# Fitting a helical minibinder to AMED_5909

The target, an AMED_5909 family protein from Amycolatopsis, asks two things of a binder at once. Its site displays tryptophans and tyrosines, whose broad rings offer surface to bury, among charged side chains that are costly to pull out of water. A binder must cover the rings while accommodating the charges.

Target sequence: MVVKSYREAATLADAREAVFVLRPERDAALSVWVEFHRANAAMYERVAELDERHHWEALYWVGYEMRQVEKLTQKPEWKSGYGDAR

Starting 92-residue minibinder: MEEIIEIIEKIIKLEEKQKINEKILDIGFKEFRKLKKEEEKNPSPEIKKKIKEILKAINKIADIMNENQEKIDELMQELFEKLEELEEKLKQ

Backbone model:
Amino acid sequence: MVVKSYREAATLADAREAVFVLRPERDAALSVWVEFHRANAAMYERVAELDERHHWEALYWVGYEMRQVEKLTQKPEWKSGYGDAR
Amino acid sequence: MEEIIEIIEKIIKLEEKQKINEKILDIGFKEFRKLKKEEEKNPSPEIKKKIKEILKAINKIADIMNENQEKIDELMQELFEKLEELEEKLKQ
């Protein structure tokens, strides 16, 4: 099965599959998880304009992914700069 | 051997739960889309409350699905480790 990259996803279904396939390993660094969720949000934002029938669904996932970023960036490890903080 | 079978059974059960949760999520999104269309035509406090409630349910299912995926990832790693242990014992 060939899975489209974040850039190639044009439908909500493509986007959901890409997120599933590109999910980091459980023990990946905190910065890897933060960037994963940020990339997912950016992809869903683009897909919301490409997949008109699923516009509101895609926007929901933008919000969901950004909430995961918020959860992760509130961790002490992130705030102390232990991970790859901005 | 018995540990390996137990790990596989746990993974299968979690994957079955994920399939059910995907169907529940799809039902939630269908209701969400319906409510958003109604809000566009006739905004009201009642429709906004219903939208908030369905989003809360969708978010709860999404969180459960994410937690289950984390468990599946852990079990897959454990399975790999046990298979390597078995392979080493068979060489002896």

All structures and binding effects here are computed, so however plausible they look, they remain predictions.

The target's Trp56, Glu57, Tyr60, Trp61, Tyr64 and Arg67 lie in helices, while its Arg23 and Arg26 lie in loops. The binder meets them with helices 1 and 2. Each variant carries a single mutation and is compared with the template, meaning the best design up to that point.

## Along helix 1

Under E15Q, the predicted affinity of the binder moves sharply upward. Neither Glu15 nor its neutral replacement holds a lasting contact with the target. Elsewhere, the binder's Asn59 now lies against the target's Tyr60, and its Arg33 comes near the target's similarly charged Arg53. Removing a negative charge may act indirectly, but these contacts do not account for so large a gain. E15Q enters the template.

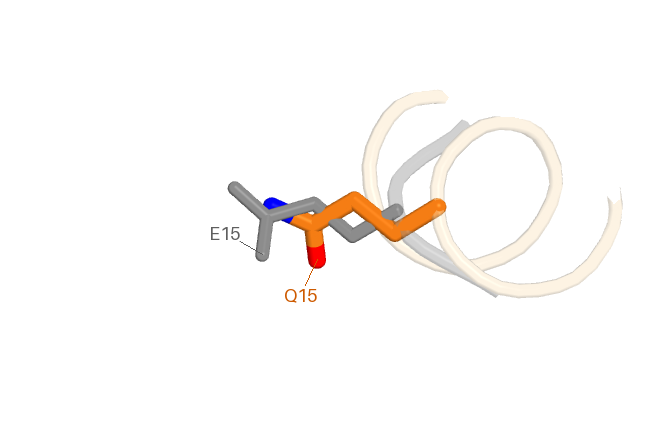
E15Q, with the old side chain gray and the new one orange; target residues, blue in these close-ups, are too distant to appear here. Each close-up shows one of several predicted models, with close polar atoms joined by dashes; a bond that most other predictions lack is treated as absent in the text.

The complex bearing E22R is likely tighter than the template's. Glu22 has no persistent partner, whereas Arg22 approaches the target's Arg16, and the binder's Asn59 gives up its packing against the target's Tyr60. Bringing positive charges together is no obvious advantage, although arginines can stack their flat ends, so the reason for the gain is unclear. The template now carries E15Q/E22R.

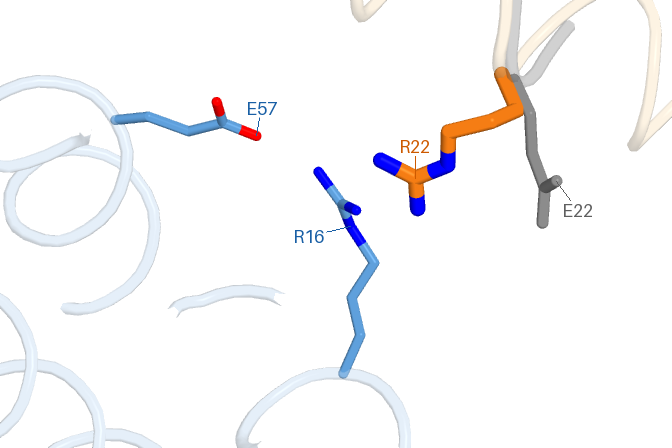
E22R beside the target's Arg16 and Glu57.

## Around the target's aromatic rings

The thing to know about A62Y is that it greatly weakens the predicted interaction. Ala62, on helix 2, nestles among the target's Tyr60, Trp61 and Tyr64, and its backbone hydrogen-bonds to Tyr64. With tyrosine there, the binder adopts another pose, in which the new ring meets the target's Trp78. Presumably the original space admits a methyl group but has no room for a ring. The template keeps alanine.

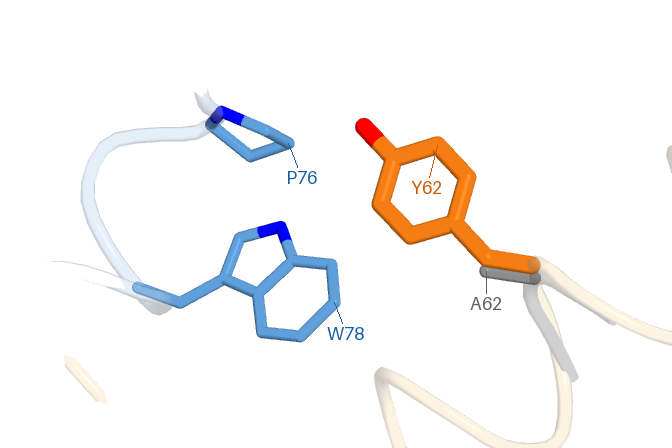
A62Y with the target's Pro76 and Trp78, the old binder overlaid on the new pose.

The K36Q variant is thought to be far less able to bind. Lys36, on helix 1, rests against the target's Trp56, while Gln36 finds no lasting partner and the binder docks differently. Lysine suits an indole ring because its carbon chain can lie along the face and its charge is attracted to the ring's electrons. The shorter, neutral glutamine probably cannot do the same, and lysine stays.

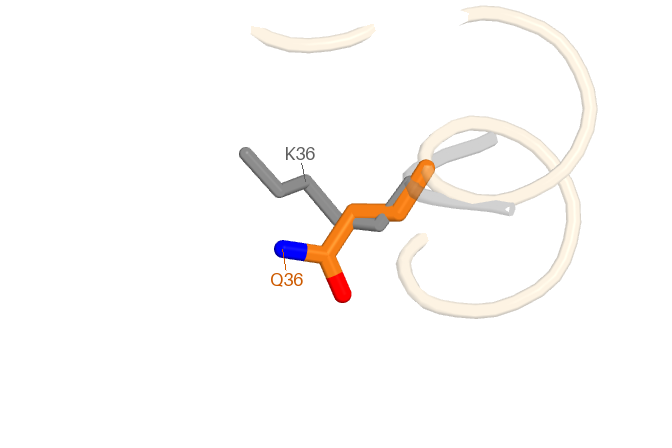
K36Q, with the old binder overlaid on the new pose and no target residue near enough to draw.

With R22H, the computed affinity drops steeply. Arg22 sits near the target's Arg16, which His22 only grazes, and the binder's Arg33 moves away from the target's Arg53. Reducing like-charge encounters evidently does not guarantee a gain. Since both glutamate and histidine fare worse at position 22, arginine's reach or positive charge may matter, and it is retained.

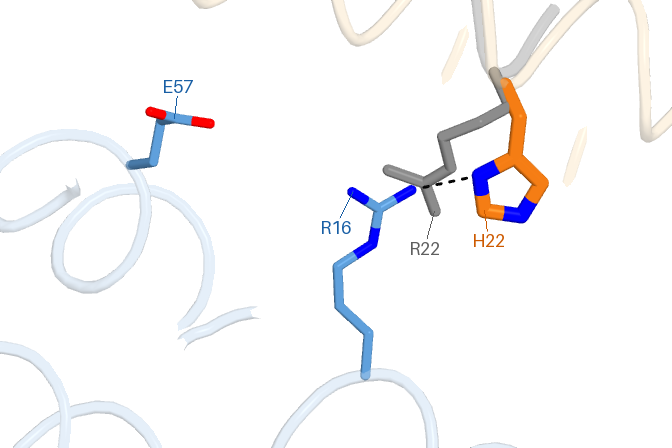
R22H with the target's Arg16 and Glu57.

The binder bearing I58L likely forms a looser complex. Both isomers lean on the target's Tyr60 from helix 2, and the variant even adds hydrogen bonds to that tyrosine from the backbones of Leu58 and Asn59. The contacts therefore leave the loss unexplained, though isoleucine's branch near the backbone may fit the ring better. Ile58 remains.

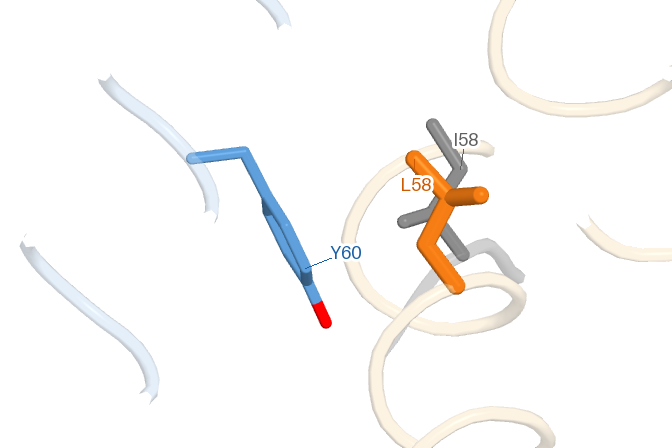
I58L next to the target's Tyr60.

R33L weakens the predicted interaction. In the template, Arg33 of helix 1 lies near the target's Arg53. Leucine removes that pairing of positive charges, but makes no stable contact of its own, and the pose shifts. A branched hydrophobic side chain may be a poor match for this charged neighbourhood. The mutation is set aside.

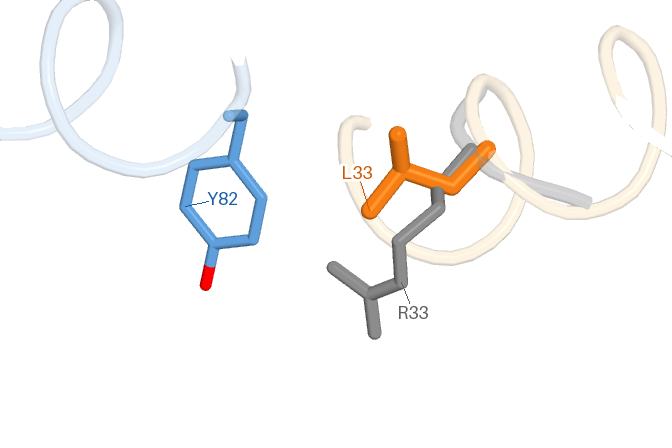
R33L with the target's Tyr82, the old binder overlaid on the new pose.

## The polar side chains of helix 2

The D73Y variant is expected to bind much less well. Asp73 forms a salt bridge with the target's Arg23, whereas Tyr73 lies against Arg23 and Phe20 in a shifted pose. The binder's Arg22 gains a salt bridge to the target's Glu57, and its Arg33 and Asn66 reach the target's Trp56 and Trp61, respectively, with Arg33 leaving Arg53.

However, the binder's Leu25 and Phe29 both lose hold of that same Trp61. The new contacts apparently cannot repay the loss of this packing and the original charge pair, so Asp73 is kept.

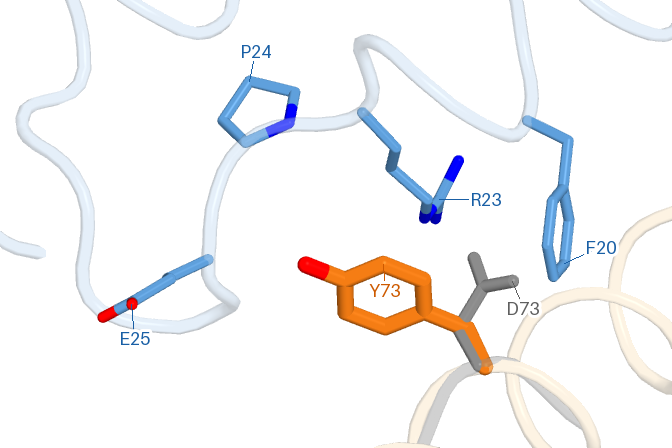
D73Y with the target's Phe20, Arg23, Pro24 and Glu25, the old binder overlaid on the new pose.

Under N66V, predicted affinity falls a long way. The template's Asn66 only brushes the target's Tyr64 and Gln68, yet with valine the complex cannot be modelled with confidence. Such light contacts do not explain the result. Valine is a poor helix former and lacks a polar group, either of which might contribute. Asparagine stays.

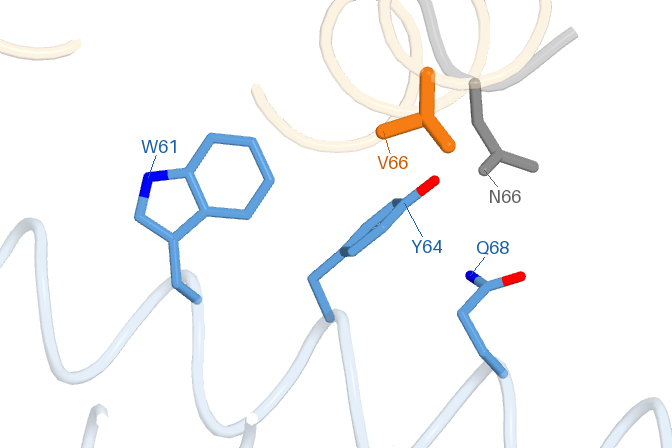
N66V with the target's Trp61, Tyr64 and Gln68.

The complex with N59M is likely far looser than the template's. Asn59 hydrogen-bonds to the target's Tyr60 and Arg67, a job suited to an amide that can both donate and accept. Methionine has no comparable group, and the variant has no reliable placement on the target. Losing those bonds is a plausible cause, and the template is unchanged.

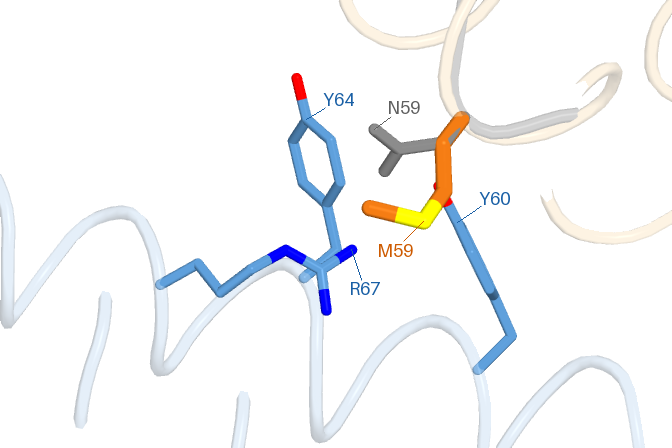
N59M with the target's Tyr60, Tyr64 and Arg67, the variant overlaid on the earlier pose.

D63E weakens the modelled interaction. Asp63 hydrogen-bonds to the target's Tyr64, while the longer Glu63 makes only glancing contact with the target's Lys71. The backbone bond from the binder's Ala62 to Tyr64 also disappears. As the charge is the same, the extra methylene probably carries the carboxylate past its partner. Aspartate is retained.

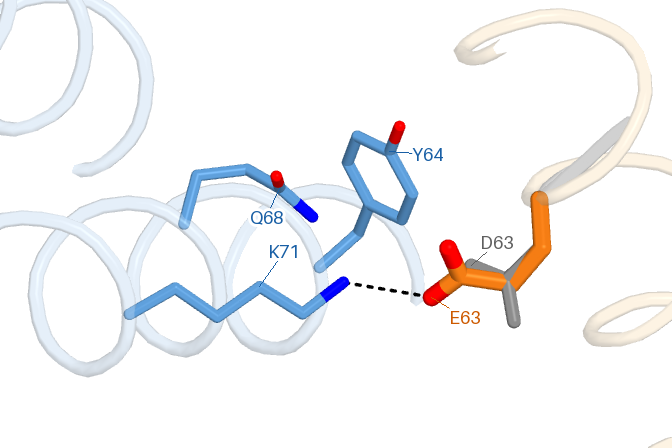
D63E with the target's Tyr64, Gln68 and Lys71.

The E74H variant is thought to leave the binder less able to bind. Glu74 lies alongside the target's Arg26. His74 preserves that contact and adds a hydrogen bond, and the binder's Asp73 also settles against this arginine. These additions give no reason for a loss, although a rigid ring may fit less comfortably than a flexible chain. Glu74 stays.

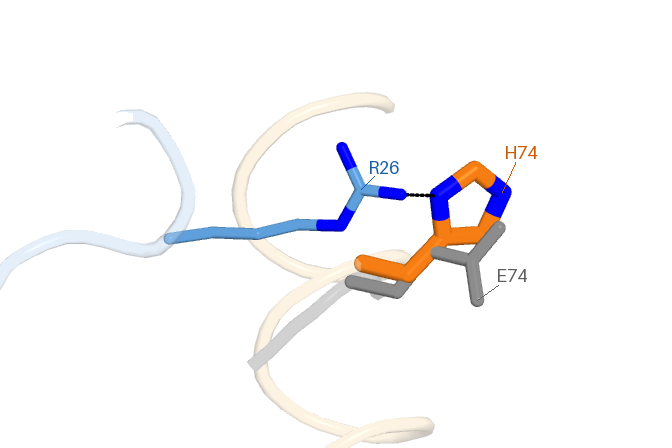
E74H beside the target's Arg26.

## Facing the target's Trp61 and Tyr60

With L25T, the expected affinity moves far downward. Leu25, on helix 1, presses against the target's Trp61, and the threonine variant yields no trustworthy bound arrangement. Threonine is shorter, more polar and less at home in a helix, so it probably fails to cover the indole. The template keeps leucine.

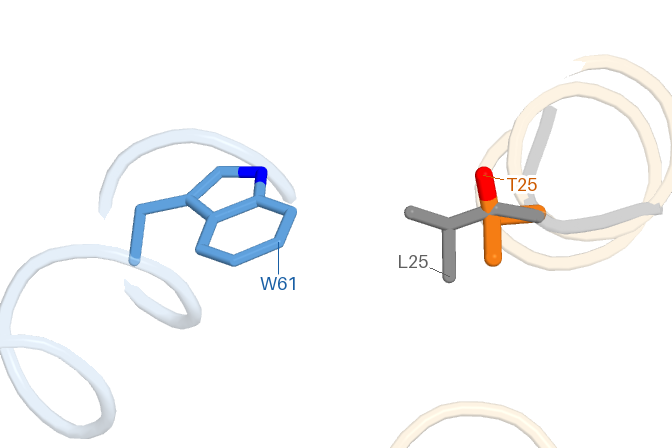
L25T with the target's Trp61, the variant overlaid on the earlier pose.

The binder bearing N59I likely forms a much looser complex. Isoleucine's side chain cannot supply the hydrogen bonds that Asn59 makes to the target's Tyr60 and Arg67, and the binder's placement again becomes uncertain. Flexible methionine and branched isoleucine give the same result, which suggests that the polar amide is what counts. Asn59 remains.

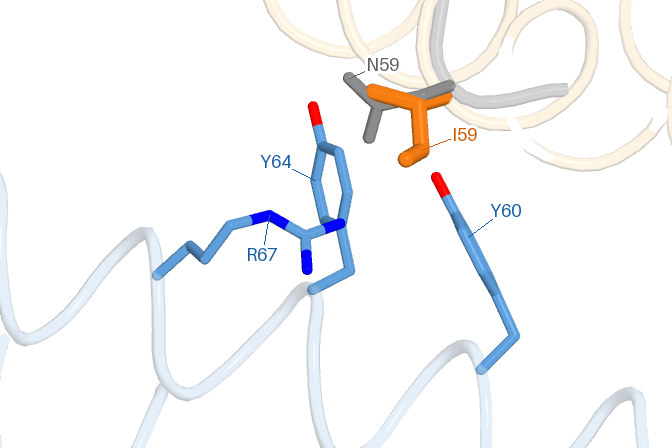
N59I with the target's Tyr60, Tyr64 and Arg67, the variant overlaid on the earlier pose.

L55M substantially weakens the predicted interaction. Leucine and methionine at this helix 2 position both just skim the target's Tyr60, and the other difference is that the binder's Arg33 leaves the target's Arg53. Neither observation explains a loss this large. Leucine may help hold the binder's own shape, and it is kept.

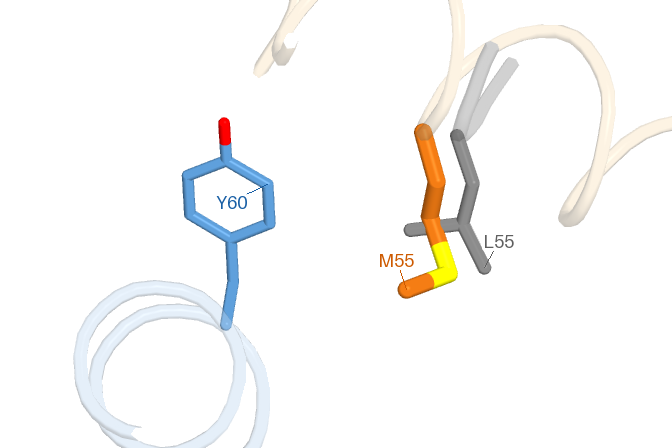
L55M near the target's Tyr60.

## Opposite the target's Trp56, Glu57 and Arg26

The R33S variant is thought to be better able to bind. Where Arg33 approaches the target's like-charged Arg53, Ser33 tucks against the target's Trp56, and the binder's Arg22 gains a salt bridge to the target's Glu57. Leucine also removes the charge yet fares worse, so relief of repulsion cannot be the whole explanation. A small polar residue may let helix 1 settle more favorably. The template becomes E15Q/E22R/R33S.

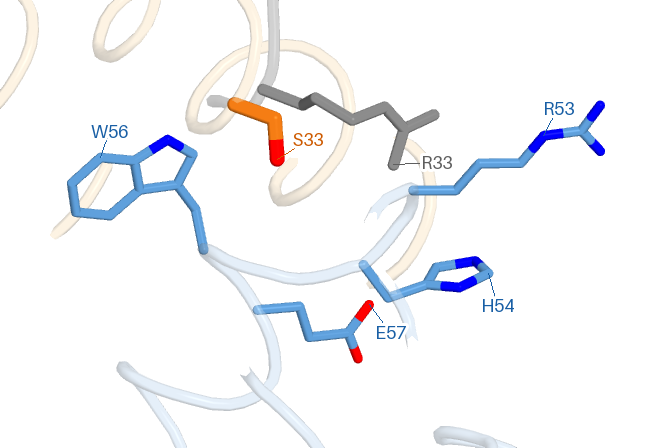
R33S with the target's Arg53, His54, Trp56 and Glu57.

Under F29I, the computed affinity drops markedly. Phe29 reaches from helix 1 across the target's Glu57, Tyr60 and Trp61. Ile29 sustains none of these contacts, and the binder takes up a different pose. Hydrophobicity alone seems insufficient where a broad, flat ring can span several neighbours. Phenylalanine stays.

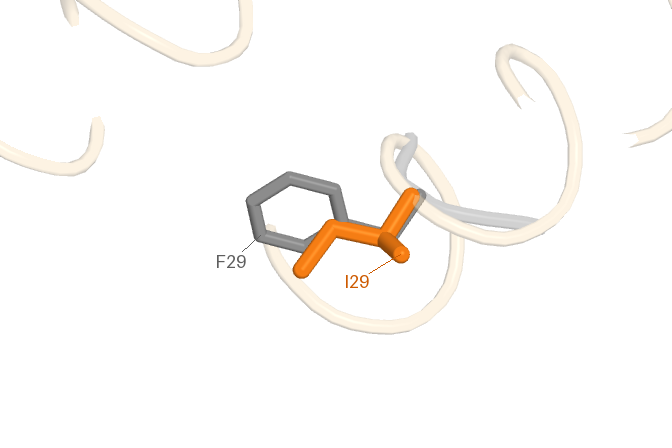
F29I, with the old binder overlaid on the new pose and no target residue within drawing distance.

The complex bearing E74Q is likely about as tight as the template's. Gln74 lies against the target's Arg26 as glutamate does, and adds a hydrogen bond. Negative charge thus appears dispensable here, and histidine's poorer showing more probably reflects its shape. With no clear gain, the template keeps Glu74.

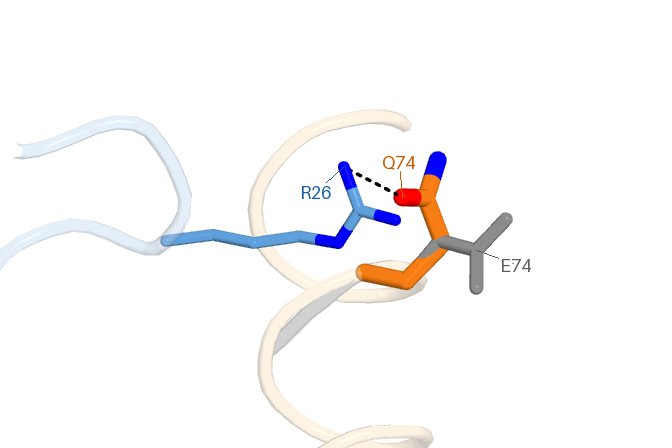
E74Q beside the target's Arg26.

## The assembled interface

The best design overall is E15Q/E22R/R33S. It is predicted to bind far better than the starting design, and its interface is modelled with confidence.

Final sequence: MEEIIEIIEKIIKLQEKQKINRKILDIGFKEFSKLKKEEEKNPSPEIKKKIKEILKAINKIADIMNENQEKIDELMQELFEKLEELEEKLKQ

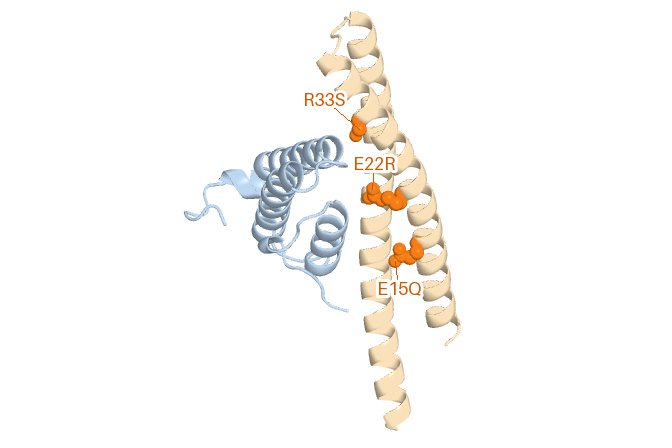
The whole final complex, with the target pale blue, the binder pale orange and the side chains that differ from the start as orange spheres.

The predictions favor a binder that covers the target's aromatic rings with closely matched shapes. That means leucine at binder position 25 against Trp61, phenylalanine at 29 across Glu57, Tyr60 and Trp61, isoleucine at 58 against Tyr60, and a small alanine at 62 between Trp61 and Tyr64. The target's Trp56 is served by the binder's long Lys36 and small Ser33, along with the untested Phe32.

Around this core, the predictions favor well-placed polar groups: the binder's Asn59 for the target's Tyr60 and Arg67, Asp63 for Tyr64, Asp73 for Arg23, and Arg22 for Glu57. Either glutamate or glutamine at 74 suits the target's Arg26. The binder's Gln15, Leu55 and Asn66 are also preferred, for reasons their contacts do not reveal.

The predicted liabilities are bulk at 62, shorter side chains at 25 and 36, isoleucine for the ring at 29, hydrophobic replacements at 33, 59 and 66, a longer acid at 63, and rings at 22, 73 and 74. On this target, a new contact is best judged by whether the existing fit survives it.